# Side-Chain Swaps in a Minibinder for the RimM PRC Barrel

The target is the PRC barrel domain of ribosome maturation factor RimM from Carboxydothermus hydrogenoformans: ENEFYLFQLKGLTVYDLNYQKIGVVRTVLKNPANDLLVIDTIHDKELLLPFIKVFVKEVNLPEGFIKVELLPGM

The starting design is an 85-residue minibinder: MVNIEFVLSLFRDMSAEELERENKEDPEKLMRDTIEKLKEKVRTLPPDSEEYRNARMLLQMYQEGGVDMFKQIVEYLLERYRRRQ

This is the structural model for those sequences.
């Protein structure tokens, strides 16, 4: 499967599609429906983001980052 | 994306002990009550507000993920609360 373990995702840098840093993955909430990323942002906030292809466009473990698309007006 | 402080605000009238108990004993009722709060926010808030966007996204997450997702988010909130005490 394309399953990712917590240790693989924890600590990865989160970028938007323009490679602007959003934050860092603090942890992942695993559940049968959808995994949720908990992201510590550069503005000292915590965000929840579903770990699904609508939002997560790339996971690059060798380079240590995740690329996400934030939907406009959402 | 949903701000965690927004999620916490939905339970501000409950103690951590009460929230933990309700989440263990009747998470479906707790979720239904929370969904009703979110629906009210979506009905009444300006669509261009941050609070509206958080409410709409969280509502969608609960409706798609069901009680399992709801319970896990509440468990995370309780764990977060304990870390910050």
């Amino acid at each position: 499967e394309n399953e990712f373990y917590l240790f693989q995702l924890k600590g990865l840098t989160v970028y938007d599609l323009n490679y602007q840093k959003i934050g860092v993955v603090r942890t992942v909430l695993k559940n049968p429906a959808n995994d949720l990323l908990v992201i510590d942002t550069i503005h000292d906030k915590e965000l929840l983001l579903p770990f699904i292809k609508v939002f997560v466009k790339e996971v690059n473990l060798p380079e240590g980052f995740i690329k996400v698309e934030l939907l406009p007006g959402m | 994306m949903v701000n965690i402080e927004f999620v916490l605000s939905l339970f501000r009238d409950m103690s951590a002990e009460e929230l933990e108990r309700e989440n263990k004993e009747d998470p479906e009722k707790l979720m239904r009550d929370t969904i009703e709060k979110l629906k009210e926010k979506v009905r009444t808030l300006p669509p261009d507000s941050e609070e509206y966007r958080n409410a709409r996204m969280l509502l969608q997450m609960y409706q798609e993920g069901g009680v399992d997702m709801f319970k896990q988010i509440v468990e995370y909130l309780l764990e977060r609360y304990r870390r910050r005490q």

The site spans several target strands and neighboring loops. Leu29, Leu36, Val38, Leu47, Leu48 and Pro50 supply nonpolar surface, with charged Arg26, Lys45 and Glu46 nearby. The binder meets it with its N-terminus and its fourth and fifth helices.

Every structure and outcome described here is computed, not measured. Each variant is built on, and compared with, the best design so far, called the template.

## 1. Tyr76Arg and Arg80Gln

This variant scores far below the template. In the binder's fifth helix, Tyr76 rests on target Leu29 and Val38 and hydrogen-bonds to Glu46, while Arg80 forms a salt bridge with the same glutamate. The model cannot place the variant reliably. Losing a ring and a charge pair together may explain this, though their effects cannot be separated.

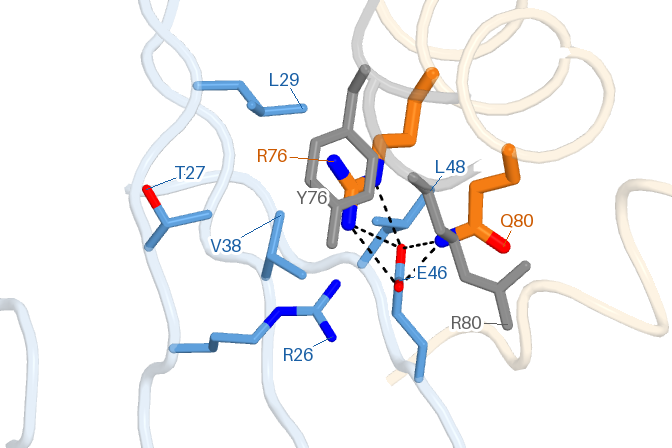
Tyr76Arg and Arg80Gln near target Leu29, Val38 and Glu46, with old side chains gray, new ones orange and target residues blue. These views use one predicted model apiece and draw its polar contacts as dashes; some don't hold up in repeat predictions, and the text doesn't count them.

## 2. Ile4Met and Arg53Lys

Computed binding goes down with these swaps. At the start of the binder's first helix, Met4 keeps isoleucine's backbone hydrogen bond to target Glu46 and its packing against Glu46 and Leu48, and also reaches Val38. In the fourth helix, Lys53 retains arginine's contact with target Gly73 but loses Met74. Methionine's flexibility could offset its longer reach, but either swap may be responsible.

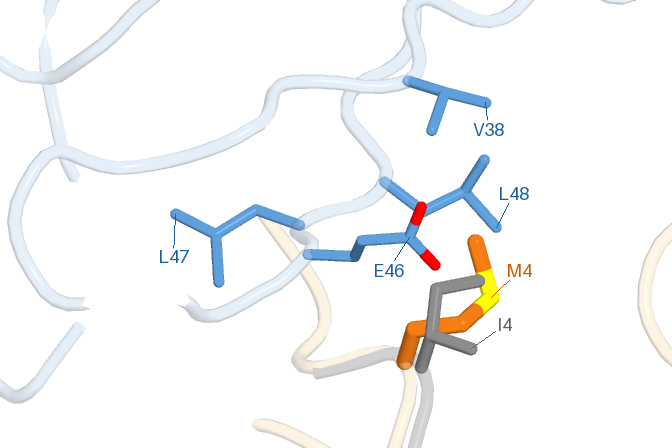
Ile4Met beside target Val38, Glu46 and Leu48.

## 3. Gln72Lys and Arg80Lys

The pair comes out behind in the prediction. Binder Gln72, in the fifth helix, lies against target Lys30 and hydrogen-bonds to its backbone, whereas lysine only grazes that region. Lys80 preserves the salt bridge to target Glu46. The visible loss is at position 72, although lysine may also be an imperfect substitute for Arg80.

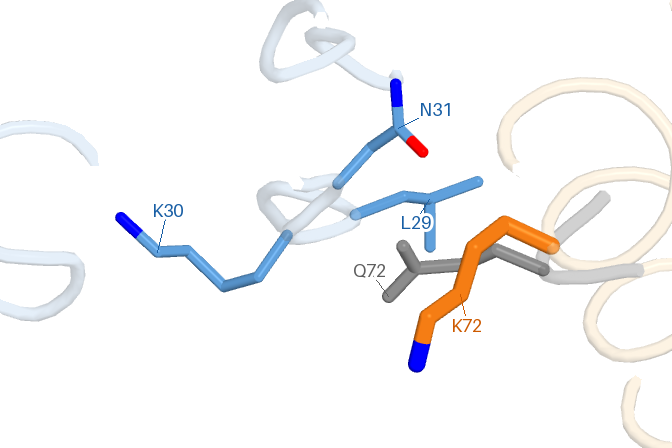
Gln72Lys beside target Leu29, Lys30 and Asn31.

## 4. Asn3Asp and Arg53Gln

The variant scores about level with the template. Asn3, in the binder's N-terminal loop, scarcely meets the target, while aspartate forms a salt bridge with target Lys45. Gln53 keeps target Gly73 and gives up Met74. A gain and a loss may cancel, or both may be small, since exposed charge pairs compete with water.

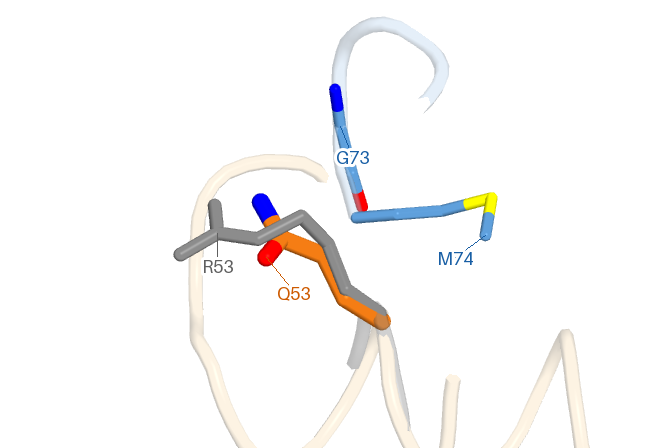
Arg53Gln beside target Gly73 and Met74.

## 5. Ile4His

This single swap makes the design much less likely to bind, by the model. Binder Ile4 sits against target Glu46 and Leu48, and histidine leaves no dependable placement of the binder. A rigid, polar ring probably suits this spot poorly and may disturb the backbone hydrogen bond to Glu46.

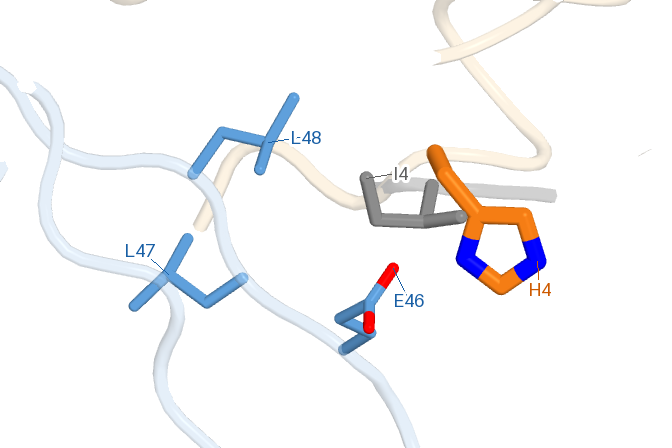
Ile4His beside target Glu46, Leu47 and Leu48.

## 6. Ile73Lys

Computed binding falls sharply. From the binder's fifth helix, Ile73 presses on target Leu36 and Leu48. With lysine, the model finds no convincing complex. The likely reason is that leucines offer nothing to compensate a charge pulled out of water.

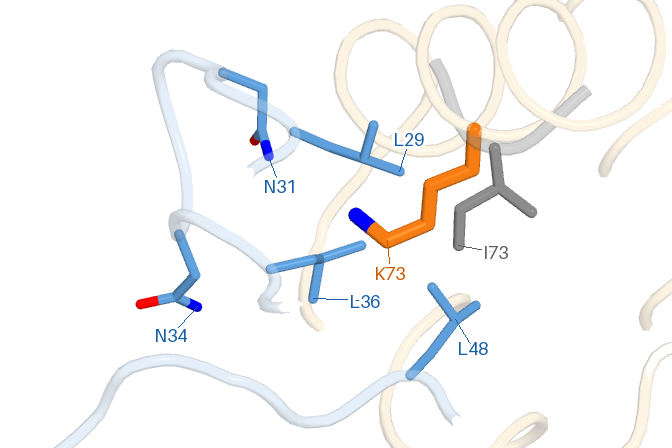
Ile73Lys near target Leu36 and Leu48, with the variant laid onto the earlier design's pose.

## 7. Arg56Lys and Arg80Ser

These swaps are expected to reduce affinity. Position 56, in the binder's fourth helix, has no lasting target contact with either side chain. Ser80 is short and uncharged, and merely brushes target Glu46. The missing salt bridge is the more plausible cause, though it is not tested alone.

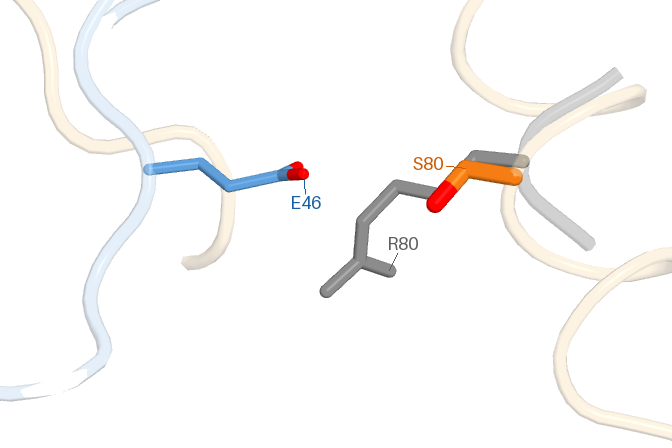
Arg80Ser beside target Glu46.

## 8. Met69Lys and Arg84Tyr

The variant comes out far behind in the prediction. Both positions lie in the binder's fifth helix. Met69 covers target Leu36, but lysine instead contacts Asn31 and hydrogen-bonds to the backbone of Asn34. Tyr84 forfeits arginine's salt bridge to target Glu46, and binder Ile73 loses target Leu48. One new hydrogen bond apparently cannot repay these combined losses.

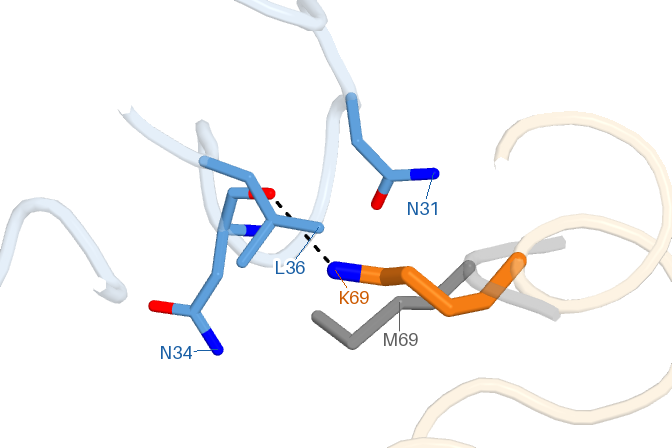
Met69Lys beside target Asn31, Asn34 and Leu36.

## 9. Tyr76Trp

Tryptophan scores below the template's tyrosine. It still lies on target Leu29 and Val38, and binder Ile4 gains contact with target Leu47, but the hydrogen bond to Glu46 disappears. This suggests that the tyrosine hydroxyl matters, although the bulkier ring may also fit less well.

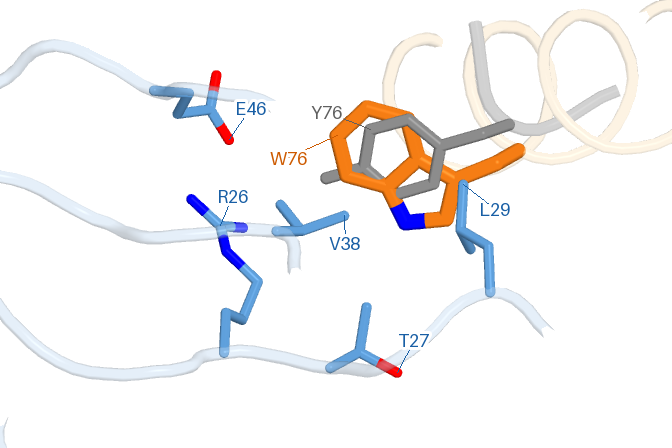
Tyr76Trp among target Leu29, Val38 and Glu46.

## 10. Met1Leu and Ile4Thr

By the model, this variant is less likely to bind. At the binder's N-terminus, Leu1 keeps methionine's contacts with target Leu49 and Leu70 and adds a backbone hydrogen bond to Leu48, but loses Leu47. Thr4 retains isoleucine's contacts and adds a hydrogen bond to target Glu46. Elsewhere, binder Tyr76 gains a hydrogen bond to target Arg26, and binder Arg53 leaves target Gly73. Reduced nonpolar coverage may outweigh the added bonds.

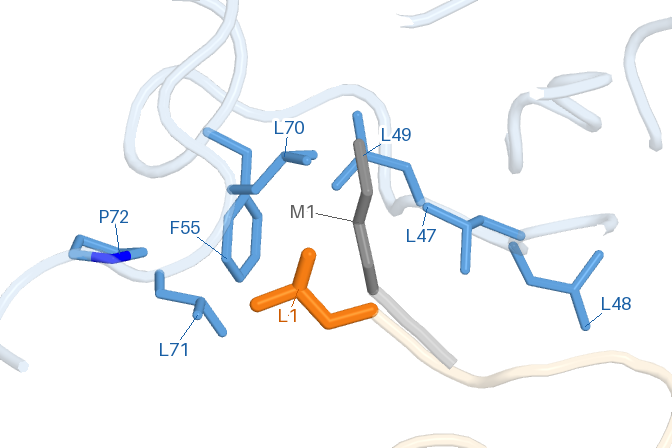
Met1Leu near target Leu47, Leu48, Leu49 and Leu70.

## 11. Asn3Tyr

Computed binding goes up, and this variant becomes the template. Where binder Asn3 only skims the surface, tyrosine settles against target Lys45 and Leu47. Its ring can cover both a leucine and the hydrocarbon stem of a lysine, which may be what the small aspartate of variant 4 lacks. Binder Met1 also trades target Leu49 for Leu71, and binder Arg53 loses target Gly73.

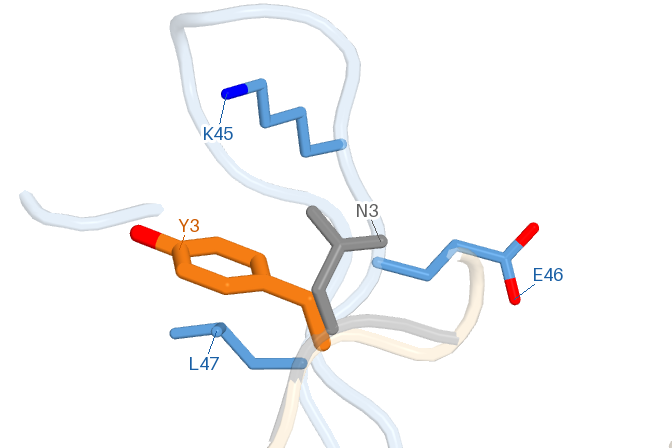
Asn3Tyr beside target Lys45, Glu46 and Leu47.

## 12. Arg53Ile

Predicted affinity is essentially unchanged, so the template stays. Binder Arg53 now only brushes target Leu71 and Met74, while isoleucine makes a fuller contact with Met74. The pairing is chemically sensible, but this part of the interface seems to contribute little.

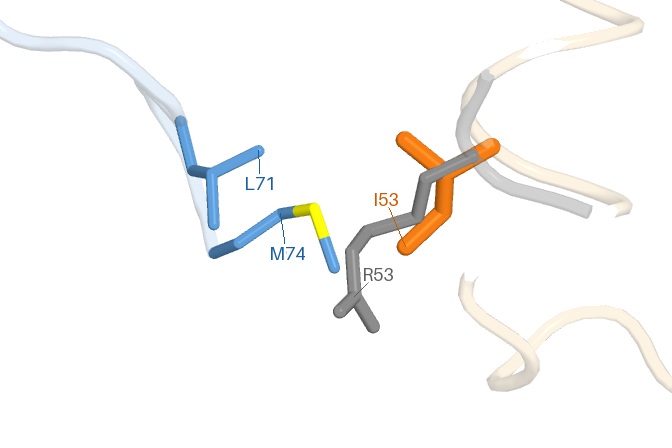
Arg53Ile beside target Leu71 and Met74.

## 13. Gly65Ala and Arg83Asp

The prediction puts this pair roughly even with the template, and neither swap is kept. Position 65, in the binder's fourth helix, grazes target Ala33 either way. Near the end of the fifth helix, Asp83 removes a positive charge close to target Arg26 but finds no partner. Binder Arg80 now sits against Arg26, so the repulsion may simply have moved. Binder Glu5 also gains a salt bridge to target Lys45, while binder Met61 loses target Leu48.

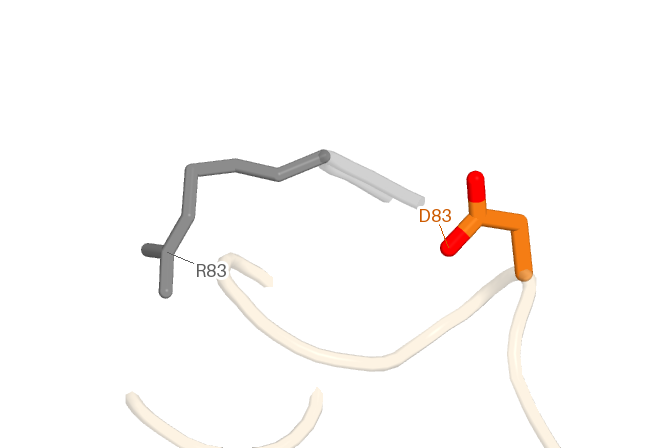
Arg83Asp with the old binder laid onto the new pose and no target residue close enough to draw.

## 14. Tyr76Asn

Asparagine scores far below the template and leaves the binder's position uncertain. It can form hydrogen bonds, but is probably too short and polar to cover target Leu29 and Val38 while reaching Glu46. Set beside the smaller loss with tryptophan, this suggests that a large ring does much of the work.

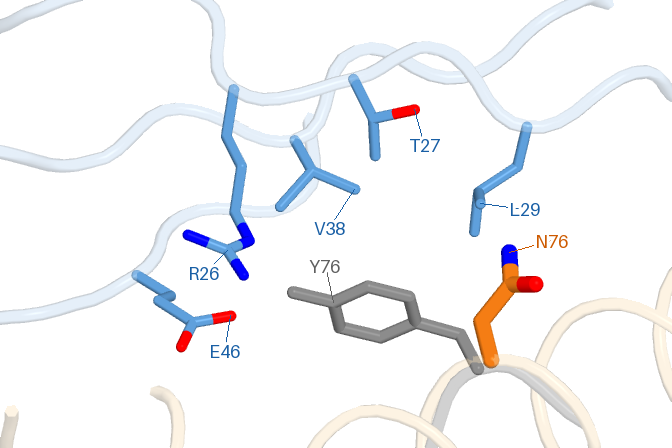
Tyr76Asn near target Leu29, Val38 and Glu46, with the variant laid onto the earlier design's pose.

## 15. Glu5Asp and Glu64Gly

These swaps are expected to enhance affinity, and both join Tyr3 in the template. Position 5, in the binder's first helix, has no consistent target contact before or after. In the fourth helix, Glu64 just reaches target Ala33 and glycine drops that touch. The contacts do not explain the gain, and neither swap can be credited alone.

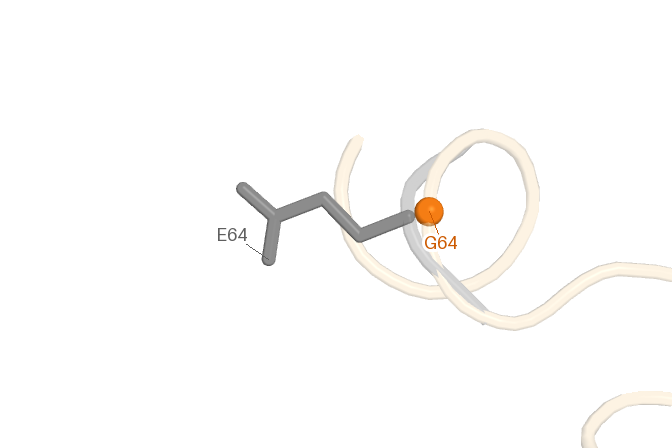
Glu64Gly, with no target residue close enough to draw.

## 16. Asp68Glu and Gln72Arg

This variant comes out ahead in the prediction and becomes the template. In the binder's fifth helix, Glu68 rests on target Pro32, which the shorter aspartate hardly reaches. Arg72 gives up glutamine's contacts with target Lys30, including the hydrogen bond, and lies against Leu29. Both may be using their hydrocarbon stems to cover nonpolar surface. Length alone seems insufficient, since Lys72 achieves no such packing in variant 3.

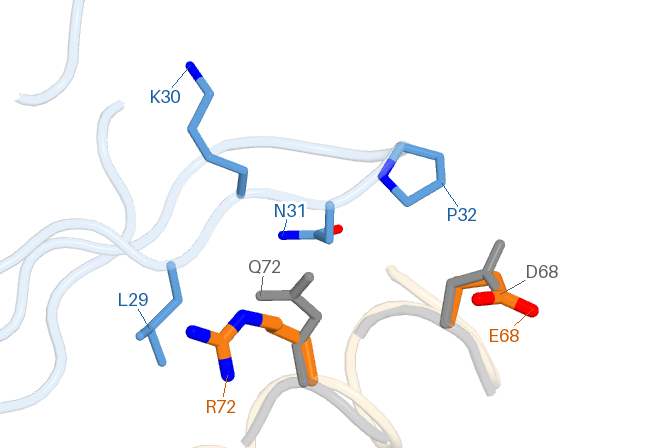
Gln72Arg and Asp68Glu along target Leu29, Lys30, Asn31 and Pro32.

## 17. Glu68Phe and Tyr76Met

Computed binding drops steeply, and no reliable arrangement of the complex emerges. The swaps replace the binder's contact on target Pro32 with a bulky ring and remove the tyrosine spanning target Leu29, Val38 and Glu46. Methionine has neither ring nor hydroxyl, so the other results at position 76 make it a suspect, but Phe68 may contribute.

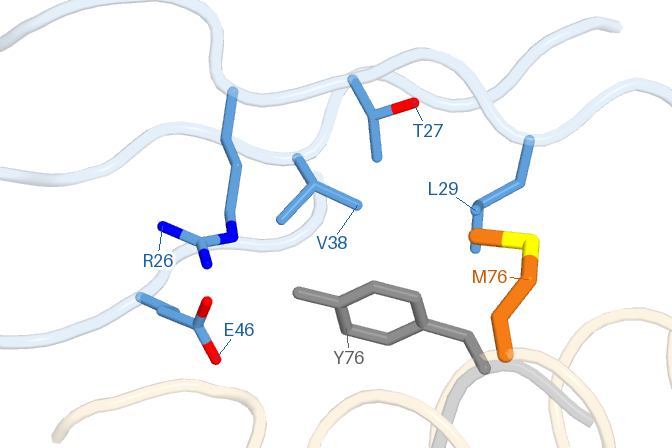
Tyr76Met near target Leu29, Val38 and Glu46, with the variant laid onto the earlier design's pose.

## 18. Val2Ile and Arg72Gln

The variant is much less likely to bind, by the model. In the binder's N-terminal loop, Ile2 keeps valine's backbone hydrogen bond to target Leu48. Gln72 recovers its bond to the backbone of target Lys30 but abandons Leu29. Binder Met57, Met61 and Glu68 also lose target Pro50, Leu48 and Pro32, respectively. The interface appears to loosen broadly, and either swap could be the trigger.

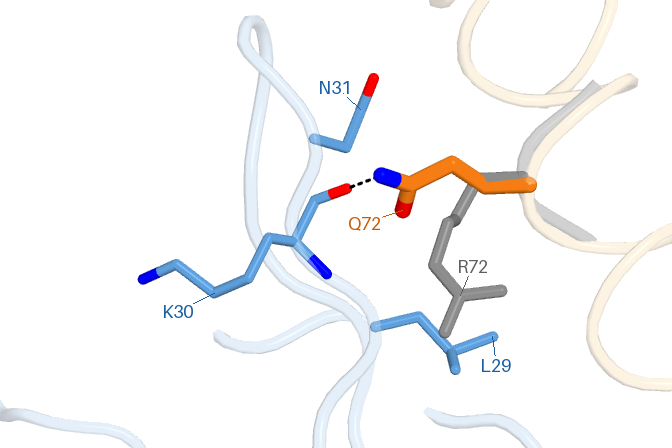
Arg72Gln beside target Leu29, Lys30 and Asn31.

## 19. Val2Leu and Arg80Tyr

This pair scores below the template. Binder Leu2 keeps the backbone hydrogen bond and adds packing on target Leu48. Tyr80 still lies against target Glu46 but cannot form a salt bridge, and binder Met1 loses target Leu71. As in variant 7, losing the charge at position 80 is a plausible cost.

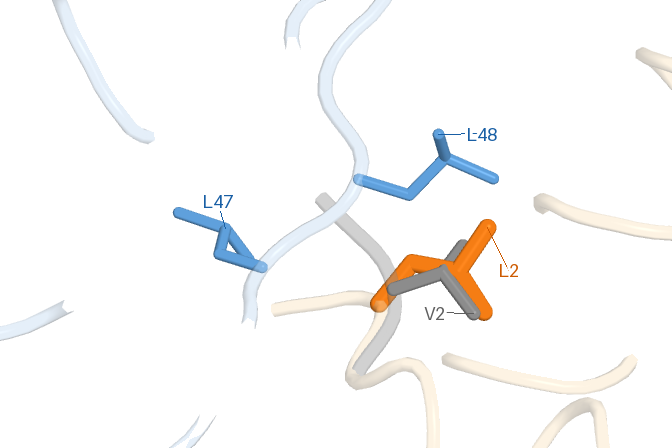
Val2Leu beside target Leu47 and Leu48.

## The resulting design

Variant 16 is the best overall, carrying Asn3Tyr, Glu5Asp, Glu64Gly, Asp68Glu and Gln72Arg. It scores far above the starting design, and its interface is predicted with confidence.

Its sequence is: MVYIDFVLSLFRDMSAEELERENKEDPEKLMRDTIEKLKEKVRTLPPDSEEYRNARMLLQMYQGGGVEMFKRIVEYLLERYRRRQ

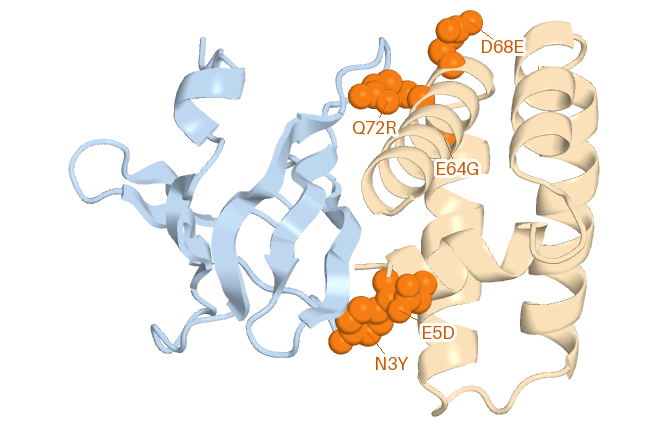
The whole final complex, with the target pale blue, the binder pale orange and side chains that differ from the start as orange spheres.

## What this target wants

The predictions favor nonpolar cover for target Leu36, Leu48 and Pro50, supplied by binder Met57, Met61, Met69 and Ile73. They favor tyrosine at binder position 76, where one side chain covers target Leu29 and Val38 and hydrogen-bonds to Glu46. A positive charge at position 80 also appears useful, as every variant that removes it falls behind, though always with a second swap.

At the binder's N-terminus, the modelled interface relies on backbone hydrogen bonds from positions 2 and 4 to target Leu48 and Glu46. The preferred side chains are methionine at 1, isoleucine at 4 and tyrosine at 3, the only swap that improves the prediction on its own. Binder Glu68 and Arg72 are favored as a pair, reaching target Pro32 and Leu29. Asp5 and Gly64 are also favored together, for unclear reasons, while position 53 seems tolerant.

The predictions argue against lysine at binder position 73, histidine at 4 and replacing Tyr76. They also discourage trading nonpolar contact for extra hydrogen bonds.